# Reading the interface between a minibinder and RimM

The starting design is a 64-residue, three-helix minibinder that lays its second and third helices across a largely hydrophobic sheet on ribosome maturation factor RimM. All structures and outcomes here are computed, and none has been tested by experiment.

Target: MEYVNVGKIYTTHGLNGEVKVKSNFNYKDKIYVNGFNFYIGKDKELYKLRNYRKQNEYDLLTFETLDNIDKVIKYRGSFLYILRSDIKVDTYLNSDLIGLNVFYKNKNIGKVSGIFDAGHGNFIIDISGVFIPKNENFIEKVDLKNKKMIVKNMEGLL

Starting binder: SLEEMLAEARRRMARSDVSPETRELFNRVAASVERHLKGPAAKTAEGRNYIRSLIEGLFLLAAQ

In silico complex, binder last:
């Protein structure tokens, strides 16, 4: 079972169980659906999403059974997870890229060792100490089945 | 110039209040940019475009 971190609960909102979540997850439309399974905190406690609304930079979420502030205040600072198997996407999640073998002009140049949030939907990929922005100028293909990433425009960089 | 852009990104990071983790990432990427500016990547248009893209990432990190 693989858990995917999709955000962080920063604080509560109001008295009726809303929590303020910050998230840079790219597929919120696929998981902010009533009844979707979320796992909260180190213990991965399972709750079904009841409602979502956006407020400024926060996602305001409520969960079935967690219907007042007394039940959610303990989750301040907790990470929010989903199961990787509960979401299907056409391409990939950023977390899917960790560990892929990276190829440039058919040469293995290393593995994806990290992906870092640079803000506003922008990410930087760490390829064994070589950094590239995560965009179509540098990524030609991702093949999750064969655990490969093909990059381009790296001439003279290696 | 790319060197001037890097210097400006460093000035913005110096006056920022970003997390220690963001500051460490900035420092690692900036060190990589400095190495590339002194190496063969700085001598080609493609290499300079790559370096520019990393510096743009540094500006975003400083704005966190």
């Amino acid at each position: 079972m693989e858990y995917v971190n999709v955000g962080k609960i920063y604080t509560t909102h109001g008295l009726n169980g809303e929590v303020k979540v910050k998230s840079n997850f790219n597929y919120k439309d696929k998981i902010y659906v009533n009844g979707f399974n979320f796992y909260i905190g180190k213990d991965k406690e399972l709750y079904k999403l009841r409602n979502y609304r956006k407020q400024n930079e926060y996602d305001l979420l409520t969960f079935e059974t967690l219907d007042n502030i007394d039940k959610v205040i303990k989750y301040r600072g907790s990470f929010l997870y989903i199961l990787r198997s509960d979401i299907k996407v056409d391409t990939y999640l950023n977390s899917d890229l960790i560990g892929l073998n990276v190829f440039y002009k058919n040469k293995n140049i290393g593995k994806v060792s990290g992906i870092f949030d640079a803000g506003h939907g922008n990410f930087i990929i760490d390829i064994s100490g070589v950094f590239i922005p995560k965009n179509e100028n540098f990524i030609e293909k991702v093949d999750l089945k064969n655990k490969k990433m093909i990059v381009k425009n790296m001439e003279g960089l290696l | 110039s790319l060197e001037e852009m890097l210097a400006e990104a460093r000035r913005r990071m110096a006056r920022s209040d970003v997390s220690p983790e963001t500051r460490e990432l900035f420092n690692r990427v900036a060190a990589s940019v400095e190495r590339h500016l002194k190496g063969p990547a700085a001598k080609t248009a493609e290499g300079r475009n790559y370096i520019r893209s990393l510096i743009e990432g540094l500006f975003l990190l400083a704005a966190q």

From binder helix 2, L25 meets target F116, while R28, V29 and S32 gather around target F131. R28 also forms a salt bridge with target D126. In the following loop, A41 rests on target G156.

From helix 3, Y50 hydrogen-bonds to the backbone of target F131 and, with S53, touches F138. Binder L54 covers target F131 and P133, and L60 and L61 lie against A118. The terminal Q64 hydrogen-bonds to the backbone of target D117 and A118.

Every swap is made in the binder, and each mutant is compared with its parent, the best design so far.

## Helix 2, the loop and the tail

How does R28Y/A41I look for binding? Poor: predicted binding deteriorates. Y28 still touches target D126 and F131 and adds a hydrogen bond to the G129 backbone, but a neutral ring cannot keep the salt bridge. I41 stays on target G156. The pose shifts, and contacts with target F116 and F138 are lost, so the new hydrogen bond seems a poor trade.

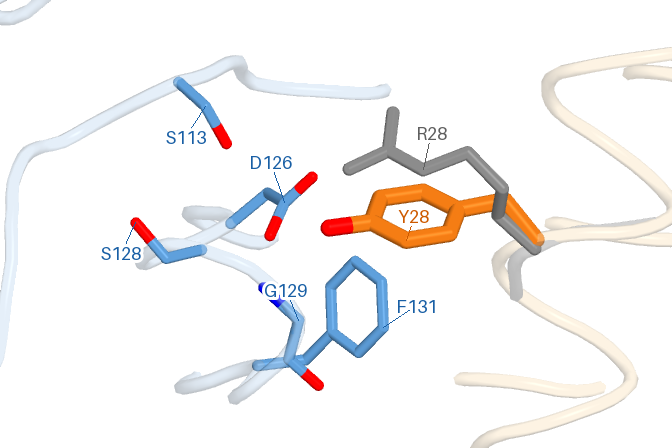
R28Y near target D126, G129 and F131, with the old binder laid onto the new pose; the old side chain is gray, the new one orange and the target's residues blue. Throughout, dashed lines are the polar contacts of just the one model drawn; the text follows the consensus of the predictions, so the two can differ.

How does A41L/G47Y compare with the parent? It probably underperforms. L41 reaches target E155 as well as G156, and Y47 finds L157 where glycine had no lasting contact. However, binder S53 leaves target F138 and Q64 loses its bond to A118. Added bulk may disturb the fit farther along helix 3.

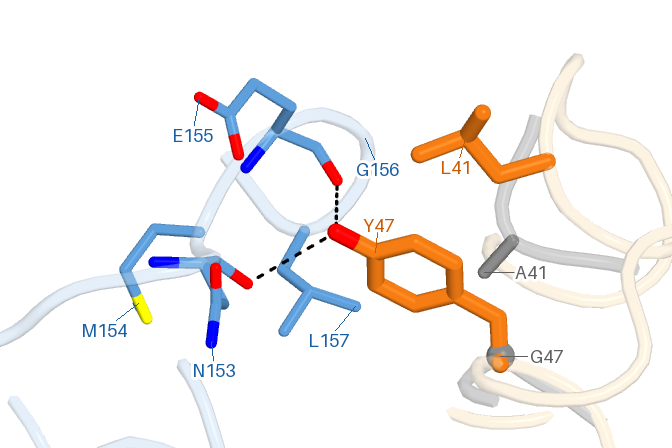
A41L/G47Y beside target E155, G156 and L157, with the old binder overlaid on the new pose.

Is it correct to say that T44Y/Q64W outperforms the parent? No, it is predicted to bind less well. T44 only grazes target E155, and Y44 finds no stable partner. Neither does W64, which gives up glutamine's bonds to the target's D117 and A118 backbone. Large aromatic rings apparently offer little without a surface to lie on.

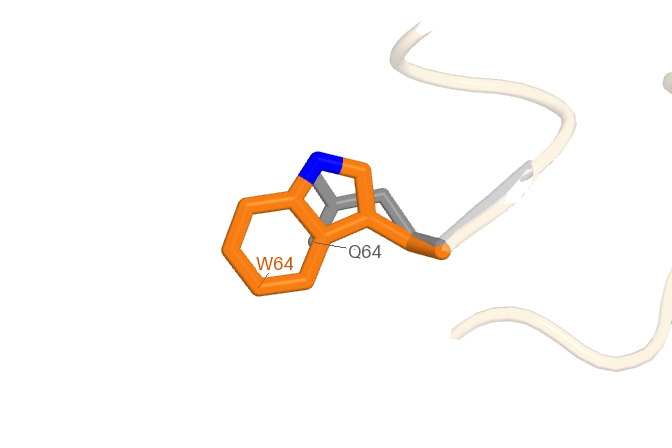
Q64W, with the old binder overlaid on the new pose and no target residue near enough to draw.

## Around target D126 and F131

What does R28K/L54I do for binding? The prediction is that it weakens. Lysine keeps the positive charge, yet makes no salt bridge with target D126 and only brushes F131. I54 retains leucine's partners and adds target I124. Suspicion therefore falls on the loss of arginine's longer reach and flat guanidinium group, though the swaps are not tested apart.

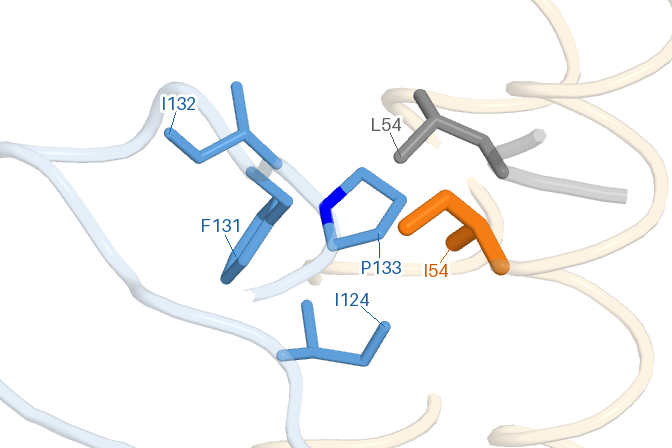
L54I among target I124, F131 and P133.

Where does R28Q/Y50W stand against the parent? Probably below it. Q28 stays against target F131 but has no charge to offer D126. W50 touches target F138, M154 and L157 while losing tyrosine's hydrogen bond to the F131 backbone. Wider hydrophobic coverage does not appear to repay the missing polar interactions.

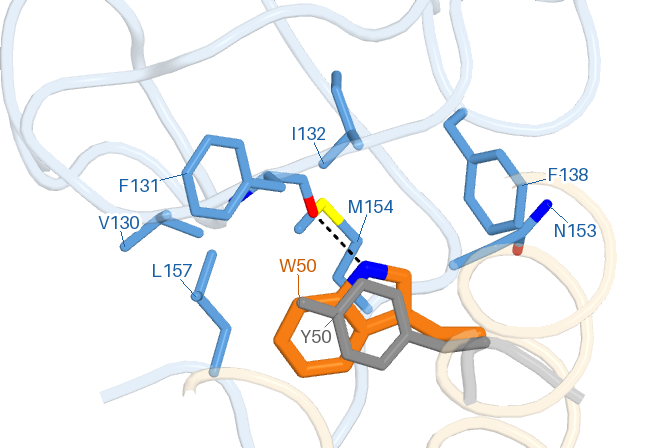
Y50W near target F131, F138, M154 and L157.

Does L25Y/R28I beat the parent? No, its computed binding is weaker. Y25 meets target F116 as leucine does, and I28 still touches F131. The only contact that disappears is the salt bridge to target D126, which strengthens the case for arginine.

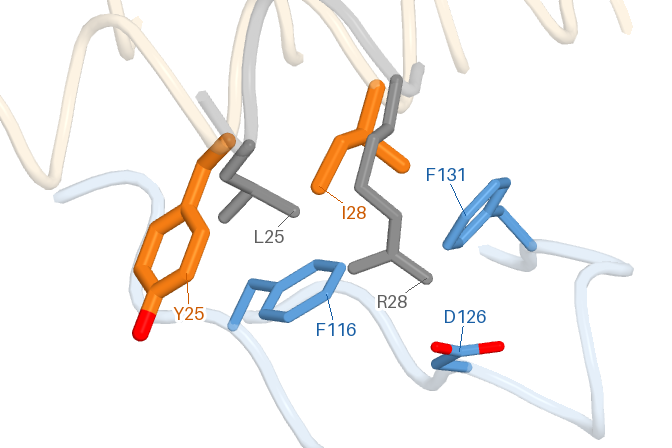
L25Y/R28I facing target F116, D126 and F131.

## The loop and the helices over the sheet

How does A41D/Y50V look? Very poor: predicted binding falls sharply. The mutant has no reliable placement, so explanations are tentative. Valine lacks the length and hydroxyl that take Y50 to the target's F131 backbone, and aspartate would bring a negative charge near target E155.

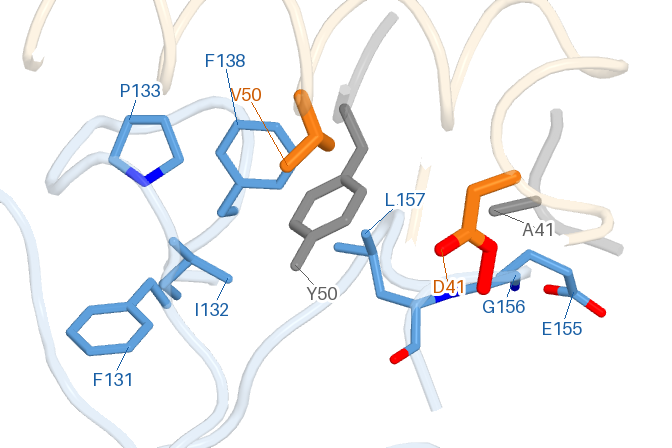
A41D/Y50V with target F131, F138, E155 and G156.

How does S32I/A41Q measure up? It probably falls short of the parent. Its position on the target is uncertain too, so contacts cannot explain the result. Both swaps enlarge small residues, which might crowd target F131 and G156 respectively.

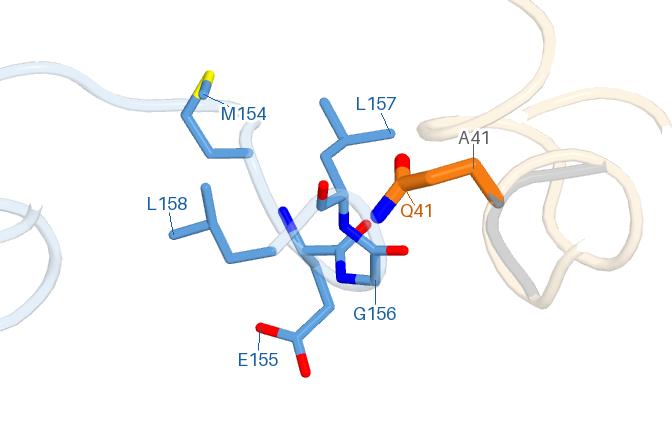
A41Q near target E155, G156 and L157, with the mutant laid onto the earlier design's pose.

Can we say that V29I/S32T outperforms the parent? No, the two are predicted to be on par. Each side chain grows by one carbon and stays against target F131. Helix 3 loses some contact with target P133 and F138, and Q64 its bond to A118, at no evident net cost.

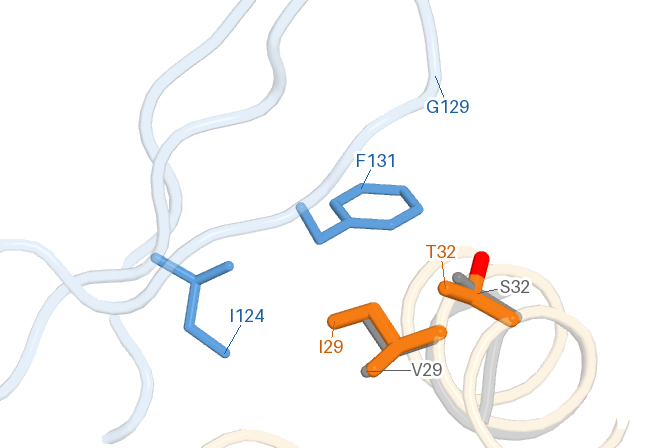
V29I/S32T beside target I124 and F131.

What is the outlook for A41M/Y50R? Bleak, with a large drop in predicted binding and no dependable pose. Arginine would put a charge where tyrosine's ring meets target F138, and methionine needs more room than alanine over G156. Either could be responsible.

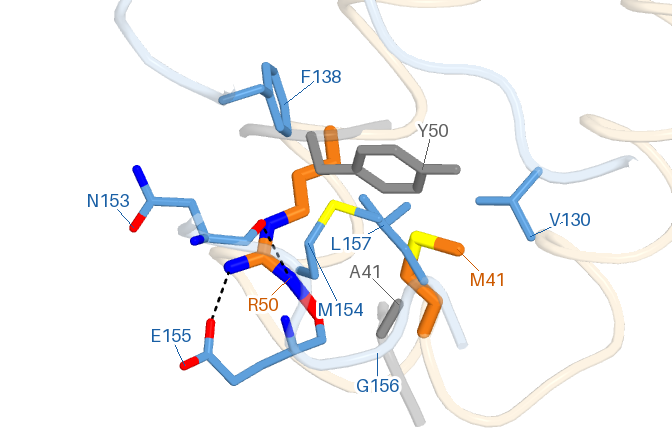
A41M/Y50R near target F138, M154, G156 and L157.

How does L25I/L60M fare against the parent? It probably matches it. I25 keeps target F116, and M60 keeps A118 and N122. These sites seem to accept similarly sized hydrophobic side chains of different shapes.

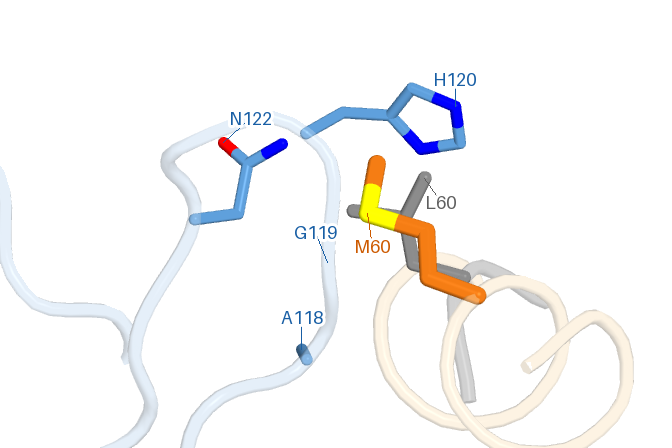
L60M next to target A118 and N122.

Is A41V/Y50N an advance? No, it is expected to underperform. V41 trades alanine's seat on target G156 for glancing contact with E155 and L157. N50 still touches target F138, but its shorter side chain makes no bond to the F131 backbone. Being polar is apparently no substitute for tyrosine's reach.

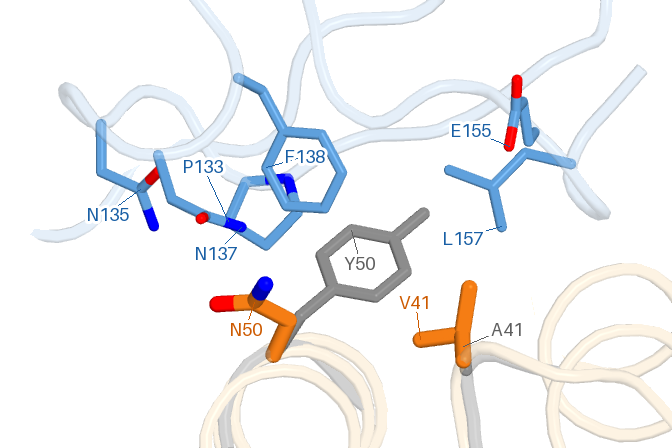
A41V/Y50N near target F138, E155 and L157, with the old binder overlaid on the new pose.

How does L25T/V29I look for binding? Promising: predicted binding improves, and this mutant becomes the parent. The smaller T25 still meets target F116, while I29 now spans I124 and F131. Binder Y50 gains target I132, though S53 leaves F138. Fuller packing against I124 is a plausible cause, but V29I neither reached it nor gave a gain alongside S32T, so the credit belongs to the pair.

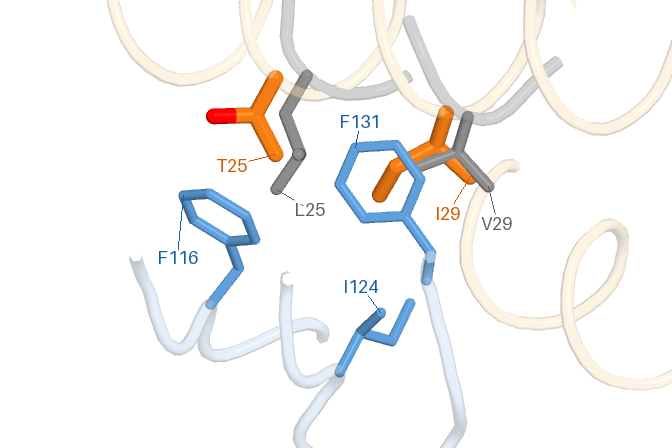
L25T/V29I against target F116, I124 and F131.

## Along helix 3

How does Y50F/Q64V compare with this parent? It probably binds far less well. F50 keeps the ring's contacts with target I132, P133, F138 and L157, but has no hydroxyl for the F131 backbone. V64 loses the bonds to target D117 and A118, and binder L61 also leaves A118. With the ring still in place, the result suggests that backbone hydrogen bonding matters greatly, at one site or both.

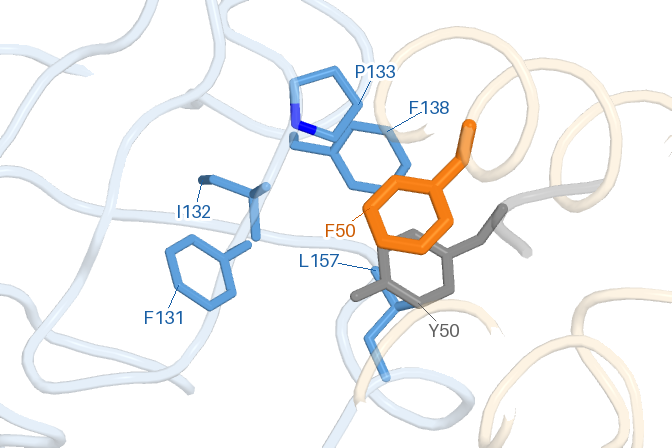
Y50F surrounded by target F131, I132, P133, F138 and L157.

Does T25L/L54W outperform the parent? No, it is predicted to be far weaker, and its placement is unresolved. Leucine at 25 simply restores the starting residue, which makes W54 the likelier problem. The space against target F131 and P133 may be too tight for tryptophan.

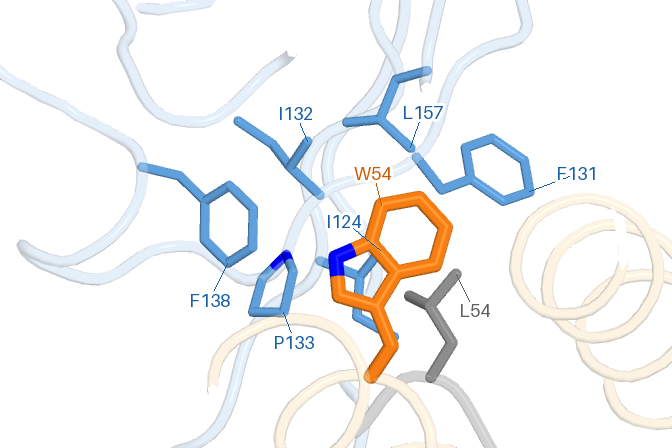
L54W near target I124, F131, P133 and F138.

What about Y50F/L54F? Modelled binding deteriorates severely, again without a trustworthy pose. The mutant lacks the hydroxyl that bonds to the target's F131 backbone and puts a rigid ring in leucine's place beside P133. Both kinds of change have appeared in other weak mutants, and their effects cannot be separated here.

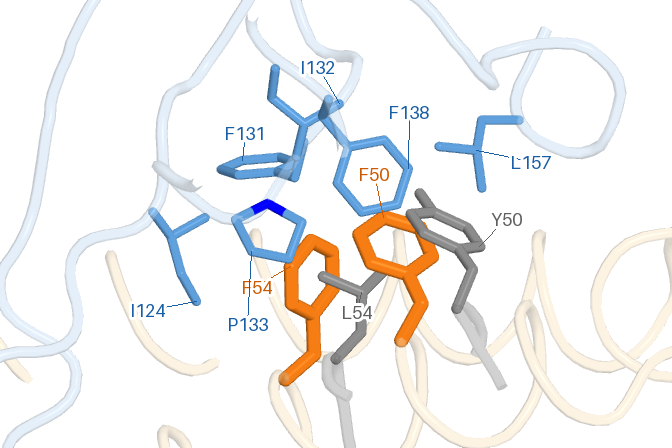
Y50F/L54F among target I124, F131, P133 and F138.

Where does T25I/G57L stand? It probably outperforms the parent, and both swaps are carried forward. I25 remains on target F116. G57 scarcely reaches target A118 and I124, whereas L57 settles against I124 and P133. Leucine also favors a helix more than glycine does, so filling this gap is the likeliest benefit, though it is not tested alone. Elsewhere, binder A41, T44 and E46 gain contacts with target G156, E155 and N153 respectively, while Y50 leaves I132 and L54 leaves P133.

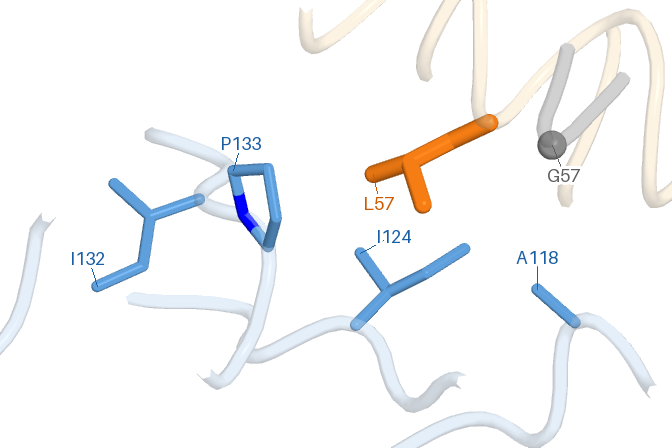
G57L beside target A118, I124 and P133.

## Helix 1 and the flanks

Is it fair to say that L6F/E21D beats the parent? No, predicted performance is level. Neither position has a lasting contact with the target before or after the swaps, which probably explains why the parent is not displaced.

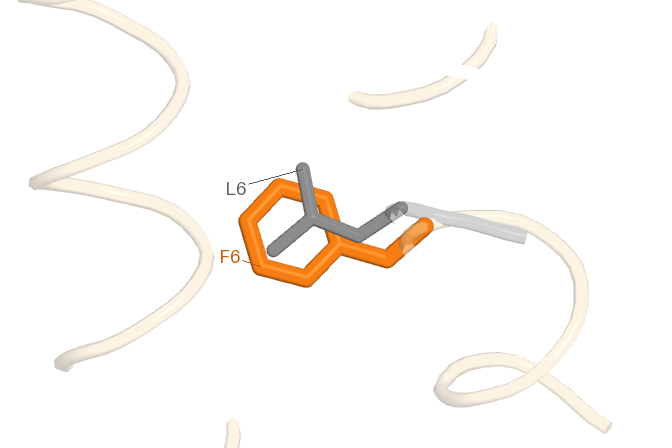
L6F, with no target residue close enough to draw.

How does I25L/E46A look for binding? Unremarkable: predicted binding is about the same, and the parent stays. Either residue at 25 meets target F116. E46 touches target N153 and hydrogen-bonds to the M154 and E155 backbone, but also sits near E155's negative charge. A46 merely touches E155, so lost bonds and relieved repulsion may roughly cancel.

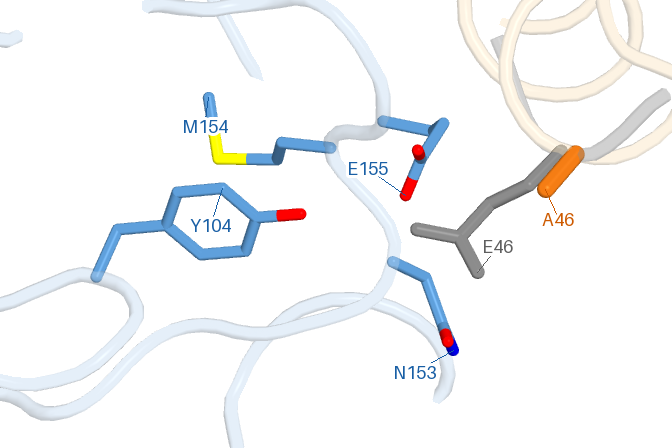
E46A near target N153, M154 and E155.

## What RimM asks of a binder

The best design overall is the T25I/G57L mutant, which differs from the start by L25I/V29I/G57L. It is predicted to bind far better than the starting design, and its interface is modelled with confidence.

Final binder: SLEEMLAEARRRMARSDVSPETREIFNRIAASVERHLKGPAAKTAEGRNYIRSLIELLFLLAAQ

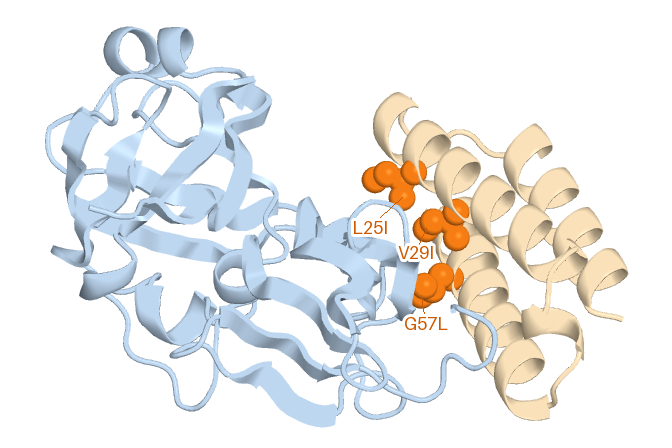
The final complex, with the target pale blue, the binder pale orange and side chains that differ from the start shown as orange spheres.

The predictions favor aliphatic packing over the target's sheet. Binder I29 covers target I124 and F131, L54 meets F131, and L57 fills the space by I124 and P133. L60 and L61 extend this surface to target A118. There is some latitude: position 25 accepts leucine, isoleucine or threonine against target F116, position 32 serine or threonine, and position 60 leucine or methionine.

They also favor keeping the polar anchors: binder R28 for target D126, Y50 for the F131 backbone, and Q64 for the D117 and A118 backbone. Every mutant that replaces one of them is predicted to bind less well, even with lysine for arginine or phenylalanine for tyrosine. Since swaps always come in pairs, these remain inferences from recurring patterns.

What the predictions disfavor is anything larger than alanine at binder position 41, aromatic rings at 54, and extra bulk bought at the price of an anchor. The most promising place to add a hydrophobic side chain appears to be an unfilled space over the sheet, with the salt bridge and backbone hydrogen bonds left intact.